The target is the Co-chaperone DjlA N-terminal domain-containing protein from Pseudomonadota: MTNFFQDLLDDYHSQIDRHNNRPFMEAAMAACSLVAIADGEVSLSERIRVDQILETLDELKVFDPHEAVDIFNEFNQAILKAPKQGREKAIEALRAVSNNQESASLLIRICVAISEAEGGKSLVDQIEIVMLCSLLGVKPEHCGLYVDDDPTDILAQGEKQDTPPES

The starting binder is a nanobody: QVQLQESGGGLVQAGGSLRLSCAASGSIPSDAVMGWYRQAPGKQREFVAISDQWAKLRAGSVKGRFTISRDNAKNTVYLQMNSLEPEDTAVYYCNVRSLSSEYWGQGTQVTVSA

Predicted structure:
Amino acid sequence: MTNFFQDLLDDYHSQIDRHNNRPFMEAAMAACSLVAIADGEVSLSERIRVDQILETLDELKVFDPHEAVDIFNEFNQAILKAPKQGREKAIEALRAVSNNQESASLLIRICVAISEAEGGKSLVDQIEIVMLCSLLGVKPEHCGLYVDDDPTDILAQGEKQDTPPES
Amino acid sequence: QVQLQESGGGLVQAGGSLRLSCAASGSIPSDAVMGWYRQAPGKQREFVAISDQWAKLRAGSVKGRFTISRDNAKNTVYLQMNSLEPEDTAVYYCNVRSLSSEYWGQGTQVTVSA
């Protein structure tokens, strides 16, 4: 009897968590799609990484993975069919969470994990992630993405460039 | 729409330097990155560098020789090219890109003689 009521309360809280986290889940699947499809197709490694993310993140574990993957595939197909319109739909989903820095930062970290699915970040994926950071107002360096290559970094590398300015 | 105007290309001897500029005008998306691609004769267009308000990325083949910078007040991106080699000979294209849109300049020729 006591276990039965606790099971009902746990199910009720899971339903509330799914409702509250659904905009984030949809945004995460849209972002994964933008990064994974950037070179024209989703690799098996990237798909496996999406499955791993759905299985491990607290914000996403409350969802049926098949439902989340269906949403991911819907964004993929929309982008393949009509790239500009499909990307605009994905961007609209991202804007639903853009006013929360913690959610936006987590979303960028998910994208970095997808970009690393094949043993390293491709330049295509890195460019996509830099654009996502600008859209969401997230500094890439705070999410573990190396993107600062200014002259100060060059000087700190141990071999200085003493090239005088040309006129 | 976005309009791009490149300048700064030309002929230079190996080991020399050039500075490319690209001014963007029009309705530039807030998520836009600006950068440079190049295309040598008979080859595919390849990435050179991009910059936005926080980030700079460069192709490995030009790291240490090329520097990208951006003046956000002027919507202008610059590519400083040092230690030029004949294999850097290409048409250099300015690019403005957002998650949904992409714009290209007409290109500027860079020729590096031996």

The site centres on a target helix bearing Ile127, Val130, Met131, Ser134 and Leu135. With each chain numbered sequentially, the binder's CDR1 sets Val33 against target Met131, CDR2 lays Leu57 across Ile127 and Val130, and CDR3 tucks Leu99 among Ile91, Met131, Leu132 and Leu135. All structures and binding outcomes here are computed, not measured.

True or false: Asp31Leu+Arg58Phe would boost the binder's affinity for the target.

False; predicted affinity goes down. Asp31 rests against target Ser134 and Leu135, which leucine only grazes, while Phe58 adds just a faint contact with target Asp149. The extra hydrophobic surface seems to find little to cover, and the starting design remains the running best.

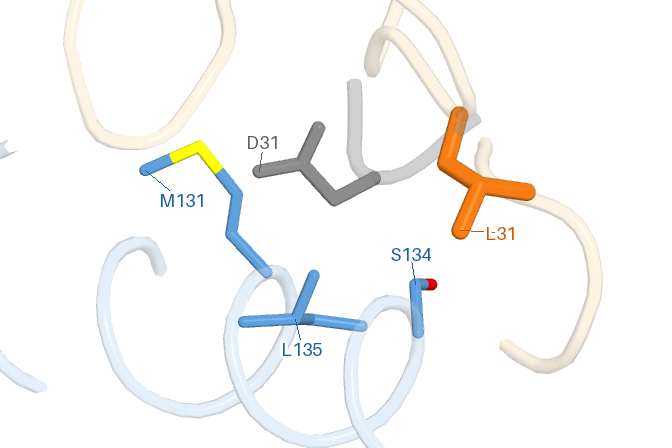
Asp31Leu beside target Met131, Ser134 and Leu135, with the old side chain gray, the new one orange and target residues blue. Here and below, any dashes link polar atoms that lie close in one sampled model; a bond that most other predictions lack is treated as absent in the text.

True or false: Asp52Ala strengthens binding to the target.

True, modelled binding improves. This CDR2 residue trades a hydrogen bond to target Ser134 for light contact with Val130 and Ser134, and the binder shifts. Partly burying the aspartate's charge may cost more than its hydrogen bond repays. Ala52 is carried forward.

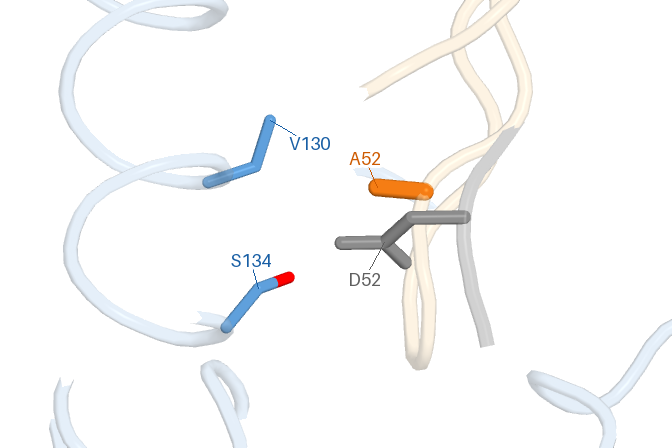
Asp52Ala with target Val130 and Ser134.

If you tried Gln53Ile in the binder, what outcome would you anticipate?

A predicted decline. Gln53 in CDR2 brushes target Ser134, whereas isoleucine finds no lasting contact as the binder moves, perhaps leaving a hydrophobic group exposed. The running best keeps glutamine.

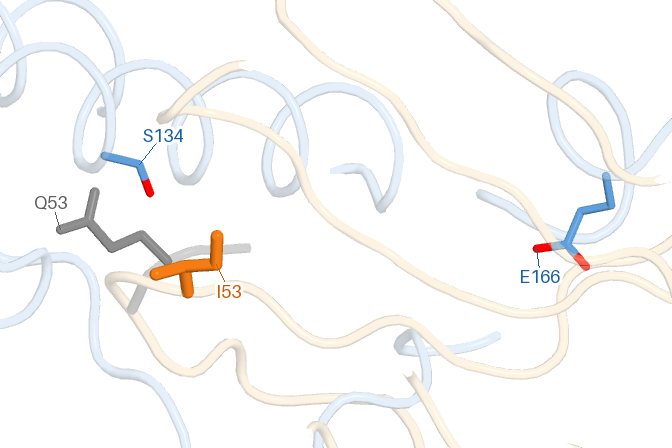
Gln53Ile with target Ser134 and Glu166.

Which direction does binding move with Val33Arg+Ala52Tyr?

Sharply downward in the prediction, so both are dropped. Val33 lies against target Met131, and Ala52 sits near Val130 and Ser134. The mutant cannot be placed reliably, so crowding against the helix by the bulkier side chains is only an inference.

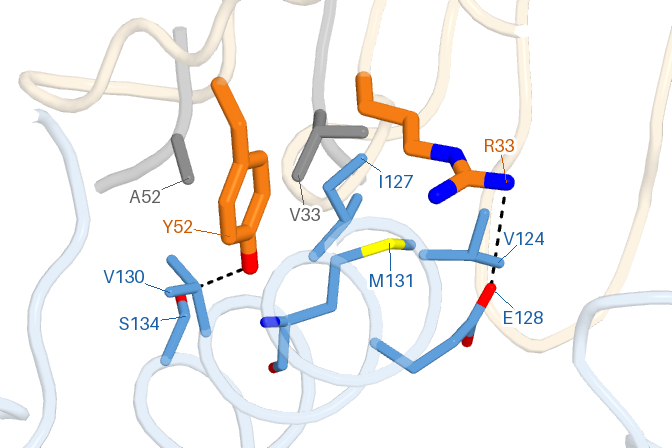
Val33Arg+Ala52Tyr with target Ile127, Val130, Met131 and Ser134.

Does the binder bind the target better with Val33Gly+Ser98Thr?

Yes, it is predicted to. Glycine gives up most of valine's contact with target Met131, which CDR3 residue 98 skims both before and after. The binder resettles, its Asp31 gaining a backbone hydrogen bond to target Ser134 and its framework Phe47 meeting Ile127. Less bulk may allow this fit, though neither mutation is tested alone. Both are kept.

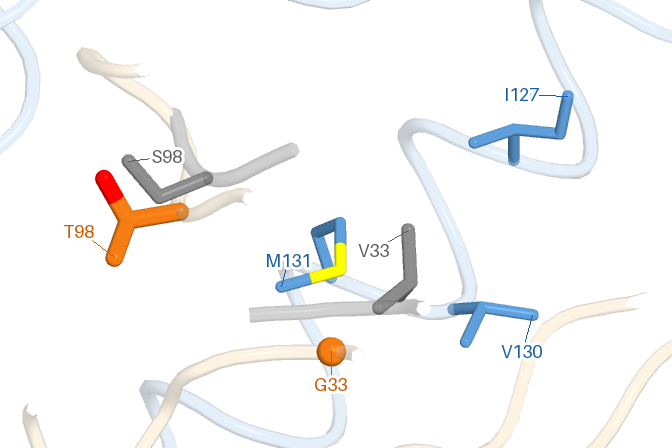
Val33Gly+Ser98Thr with target Ile127, Val130 and Met131.

Should Gly33Ile+Gln53Tyr be avoided?

Yes, computed binding drops steeply. Gly33 and Gln53 lightly touch target Met131 and Ser134 respectively, and enlarging both leaves no trustworthy bound arrangement. Space near the helix may be limited, but either mutation could be responsible.

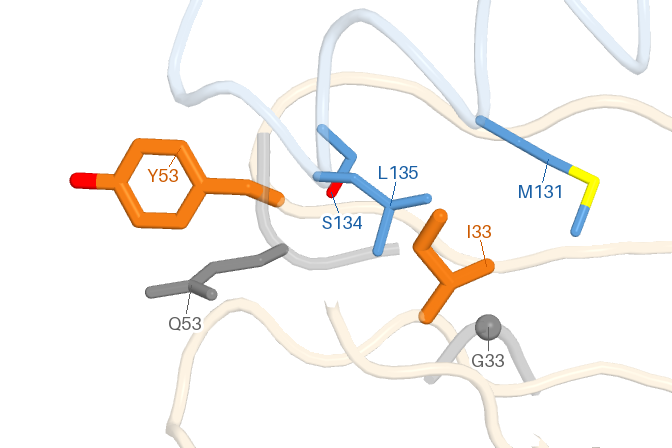
Gly33Ile+Gln53Tyr with target Met131, Ser134 and Leu135.

True or false: Gln53Ile+Trp54Tyr would raise the binder's affinity.

True, predicted affinity goes up. Ile53 presses against target Ser134 and forms a backbone hydrogen bond to it. Tyr54 keeps tryptophan's contacts with target Ser134, Gly137 and Lys139 and adds Cys133, although binder Asp31 loses its hydrogen bond. Since Gln53Ile alone fared worse earlier, its effect may depend on the smaller neighbouring ring or the intervening mutations. Both join the running best.

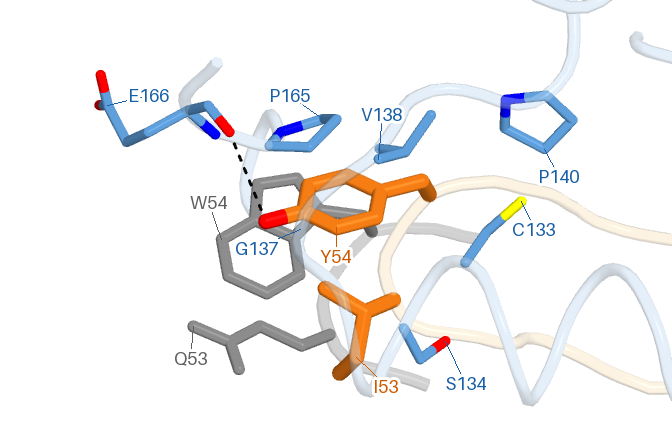
Gln53Ile+Trp54Tyr with target Cys133, Ser134 and Gly137.

True or false: Leu57Ile+Arg58Tyr strengthens binding.

False; modelled binding is essentially unchanged. Ile57 covers the same target residues as leucine, namely Gln126, Ile127, Val130 and Val147, suggesting that this largely hydrophobic patch accepts either shape. Binder residue 58 stays peripheral, grazing target Asp148. Neither mutation is kept.

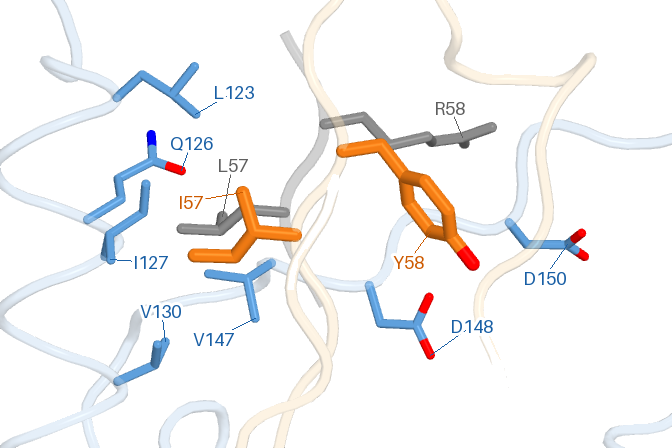
Leu57Ile+Arg58Tyr with target Ile127, Val130, Val147 and Asp148.

What would you anticipate for binding with Leu99Gly?

A large predicted decline. The backbone hydrogen bond to target Arg87 survives, but the packing against Ile91, Met131, Leu132 and Leu135 disappears. This single mutation points to the CDR3 leucine side chain as a hydrophobic anchor, and it stays.

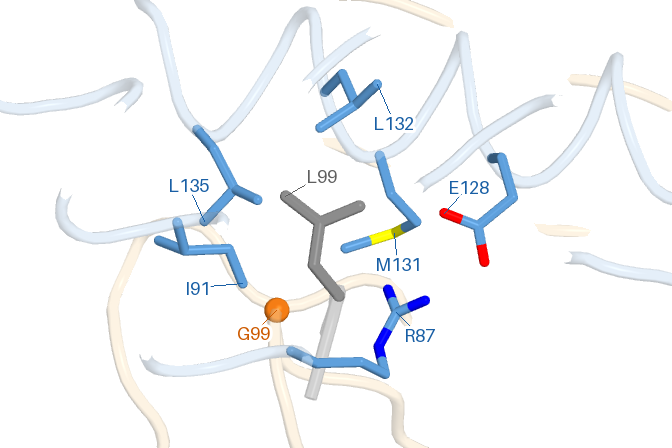
Leu99Gly with target Arg87, Ile91, Met131, Leu132 and Leu135.

Which way does binding move with Thr98Ile?

Downward, by computation. Either side chain only skims target Met131, so local contacts do not explain the result. The cost may be indirect: the binder shifts, its Arg97 loses a salt bridge to target Glu128, and its Leu57 leaves Val147. Thr98 is retained.

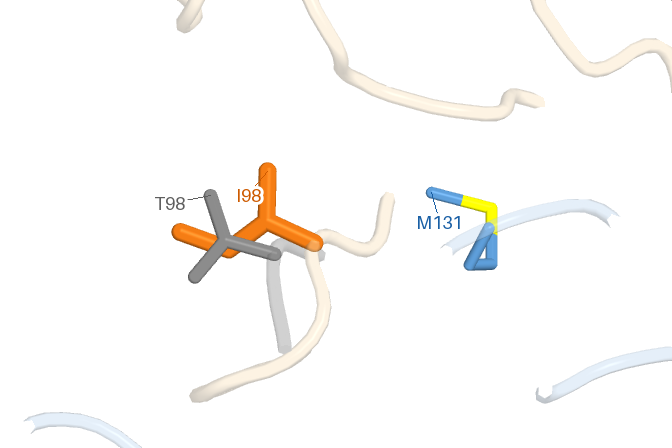
Thr98Ile with target Met131.

Does the binder bind better with Asp31His+Ser100Thr?

No, it is predicted to bind far worse. His31 still meets target Ser134 and Leu135, and Thr100 in CDR3 adds target Glu88 to serine's contact with Arg87. Binder Ser101 loses its hydrogen bond to target Lys84, but the contacts do not clearly account for so large a fall. The pair is discarded.

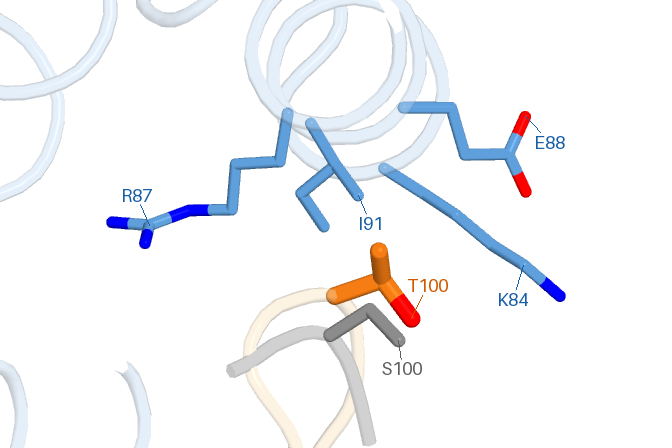
Ser100Thr with target Lys84, Arg87 and Glu88.

Should Ile53Gln+Ala55Val be avoided?

Yes, expected binding drops. Gln53 preserves isoleucine's interactions with target Ser134, while Val55 reaches beyond Val130 and Pro140 to Thr152 and Ile154. However, binder Ala52, Tyr54 and Leu57 lose their hold on target Val130, Cys133 and Val147 respectively, so the pair may unseat CDR2.

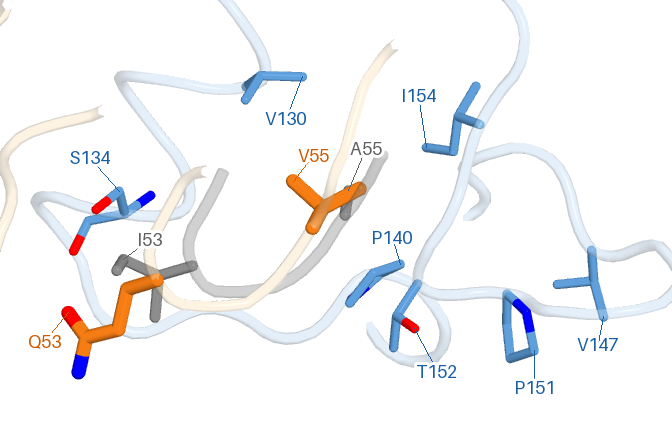
Ile53Gln+Ala55Val with target Val130, Ser134, Pro140, Thr152 and Ile154.

True or false: Ile53Val+Leu57Ile would boost affinity for the target.

False; predicted affinity stays level. Val53 keeps the packing and backbone hydrogen bond at target Ser134, and Ile57 occupies leucine's patch. These conservative swaps appear to do the same jobs, and the running best is unchanged.

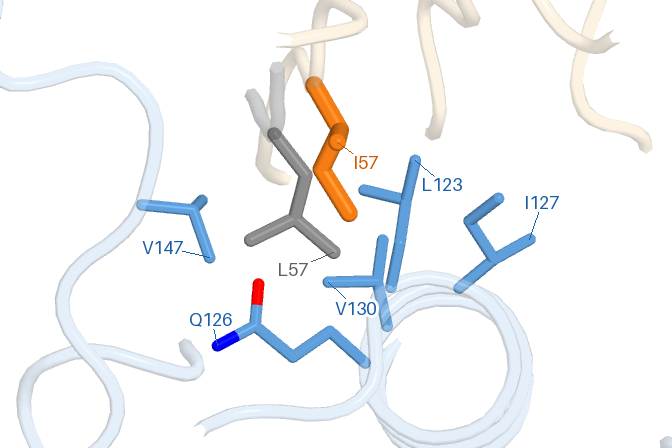
Leu57Ile with target Gln126, Ile127, Val130 and Val147.

True or false: Ser51Leu+Arg58Lys strengthens binding to the target.

False; modelled binding gets weaker. Neither serine nor leucine at 51 steadily touches the target, and Lys58 exchanges arginine's faint contacts with target Asp148 and Asp150 for Ala156. Binder Ala52 and Leu57 slip off target Val130 and Val147, suggesting an indirect disturbance of CDR2. Both mutations are set aside.

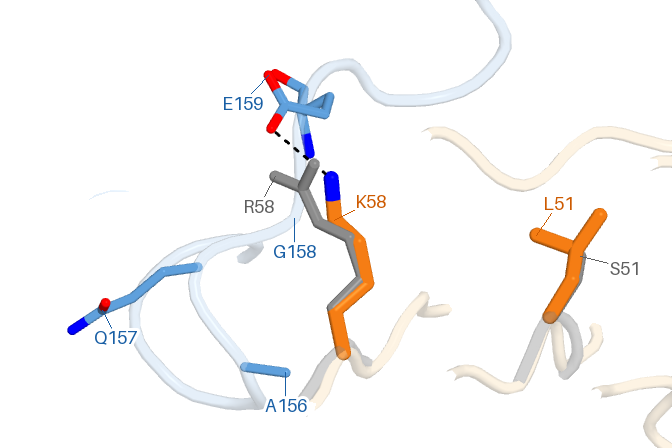
Ser51Leu+Arg58Lys near target Ala156 and Gln157, with the old binder laid onto the new pose.

If you tried Leu99Asp+Ser100Asp, what outcome would you anticipate?

A steep decline in computed binding. Asp99 keeps only target Ile91 from leucine's hydrophobic cluster and loses the hydrogen bond to Arg87. Asp100 leaves target Arg87 and sits near the negatively charged Glu88. Charge in a nonpolar site and repulsion beside it probably both hurt, and neither mutation is adopted.

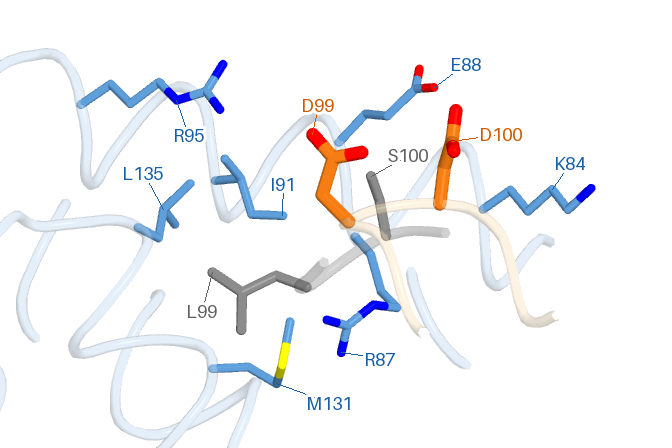
Leu99Asp+Ser100Asp with target Arg87, Glu88, Ile91 and Met131.

Which direction does binding move with Ser51Val+Leu57Gly?

Far downward in the prediction, so the running best stands. Ser51 has no steady target partner, whereas Leu57 spans target Gln126, Ile127, Val130 and Val147. Losing that side chain is a plausible cause, but the mutations come together and yield no dependable structure to inspect.

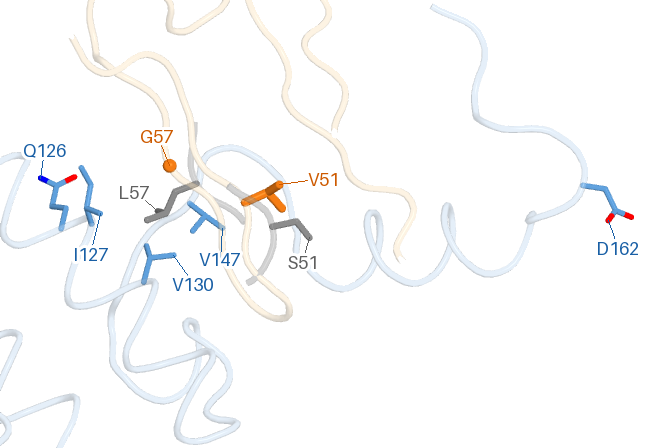
Ser51Val+Leu57Gly with target Gln126, Ile127, Val130 and Val147.

The best design overall carries Val33Gly+Ala52 in place of aspartate, together with Gln53Ile+Trp54Tyr+Ser98Thr, has a confidently modelled interface, and is predicted to bind far better than the start: QVQLQESGGGLVQAGGSLRLSCAASGSIPSDAGMGWYRQAPGKQREFVAISAIYAKLRAGSVKGRFTISRDNAKNTVYLQMNSLEPEDTAVYYCNVRTLSSEYWGQGTQVTVSA

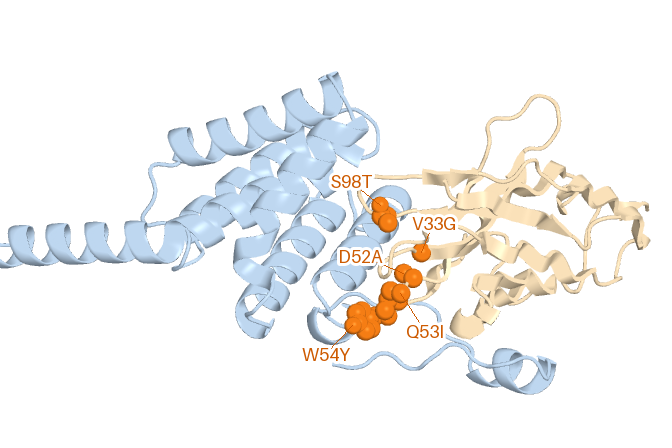
The final complex, with the target pale blue, the binder pale orange and side chains that differ from the start as orange spheres.

Against this target, the predictions favor hydrophobic anchors in both CDR3 and CDR2: leucine at binder position 99 for the cluster around target Ile91 and Met131, and leucine or isoleucine at 57 for the patch around Ile127 and Val130. They also favor small residues facing the helix, with Ala52 in the binder and Gly33 accompanied by Thr98. Isoleucine or valine at 53, alongside Tyr54 and Ala55, suits target Ser134 and the loop beyond it. The binder's Asp31, its Arg97 salt bridge to target Glu128 and its Ser101 hydrogen bond to Lys84 appear worth preserving.

The predictions disfavor removing the side chain at binder position 99 or placing isoleucine at 98. With less certainty, because the mutations come in pairs, they also argue against bulk at 33 and 52, glycine at 57, and acidic residues at 99 and 100.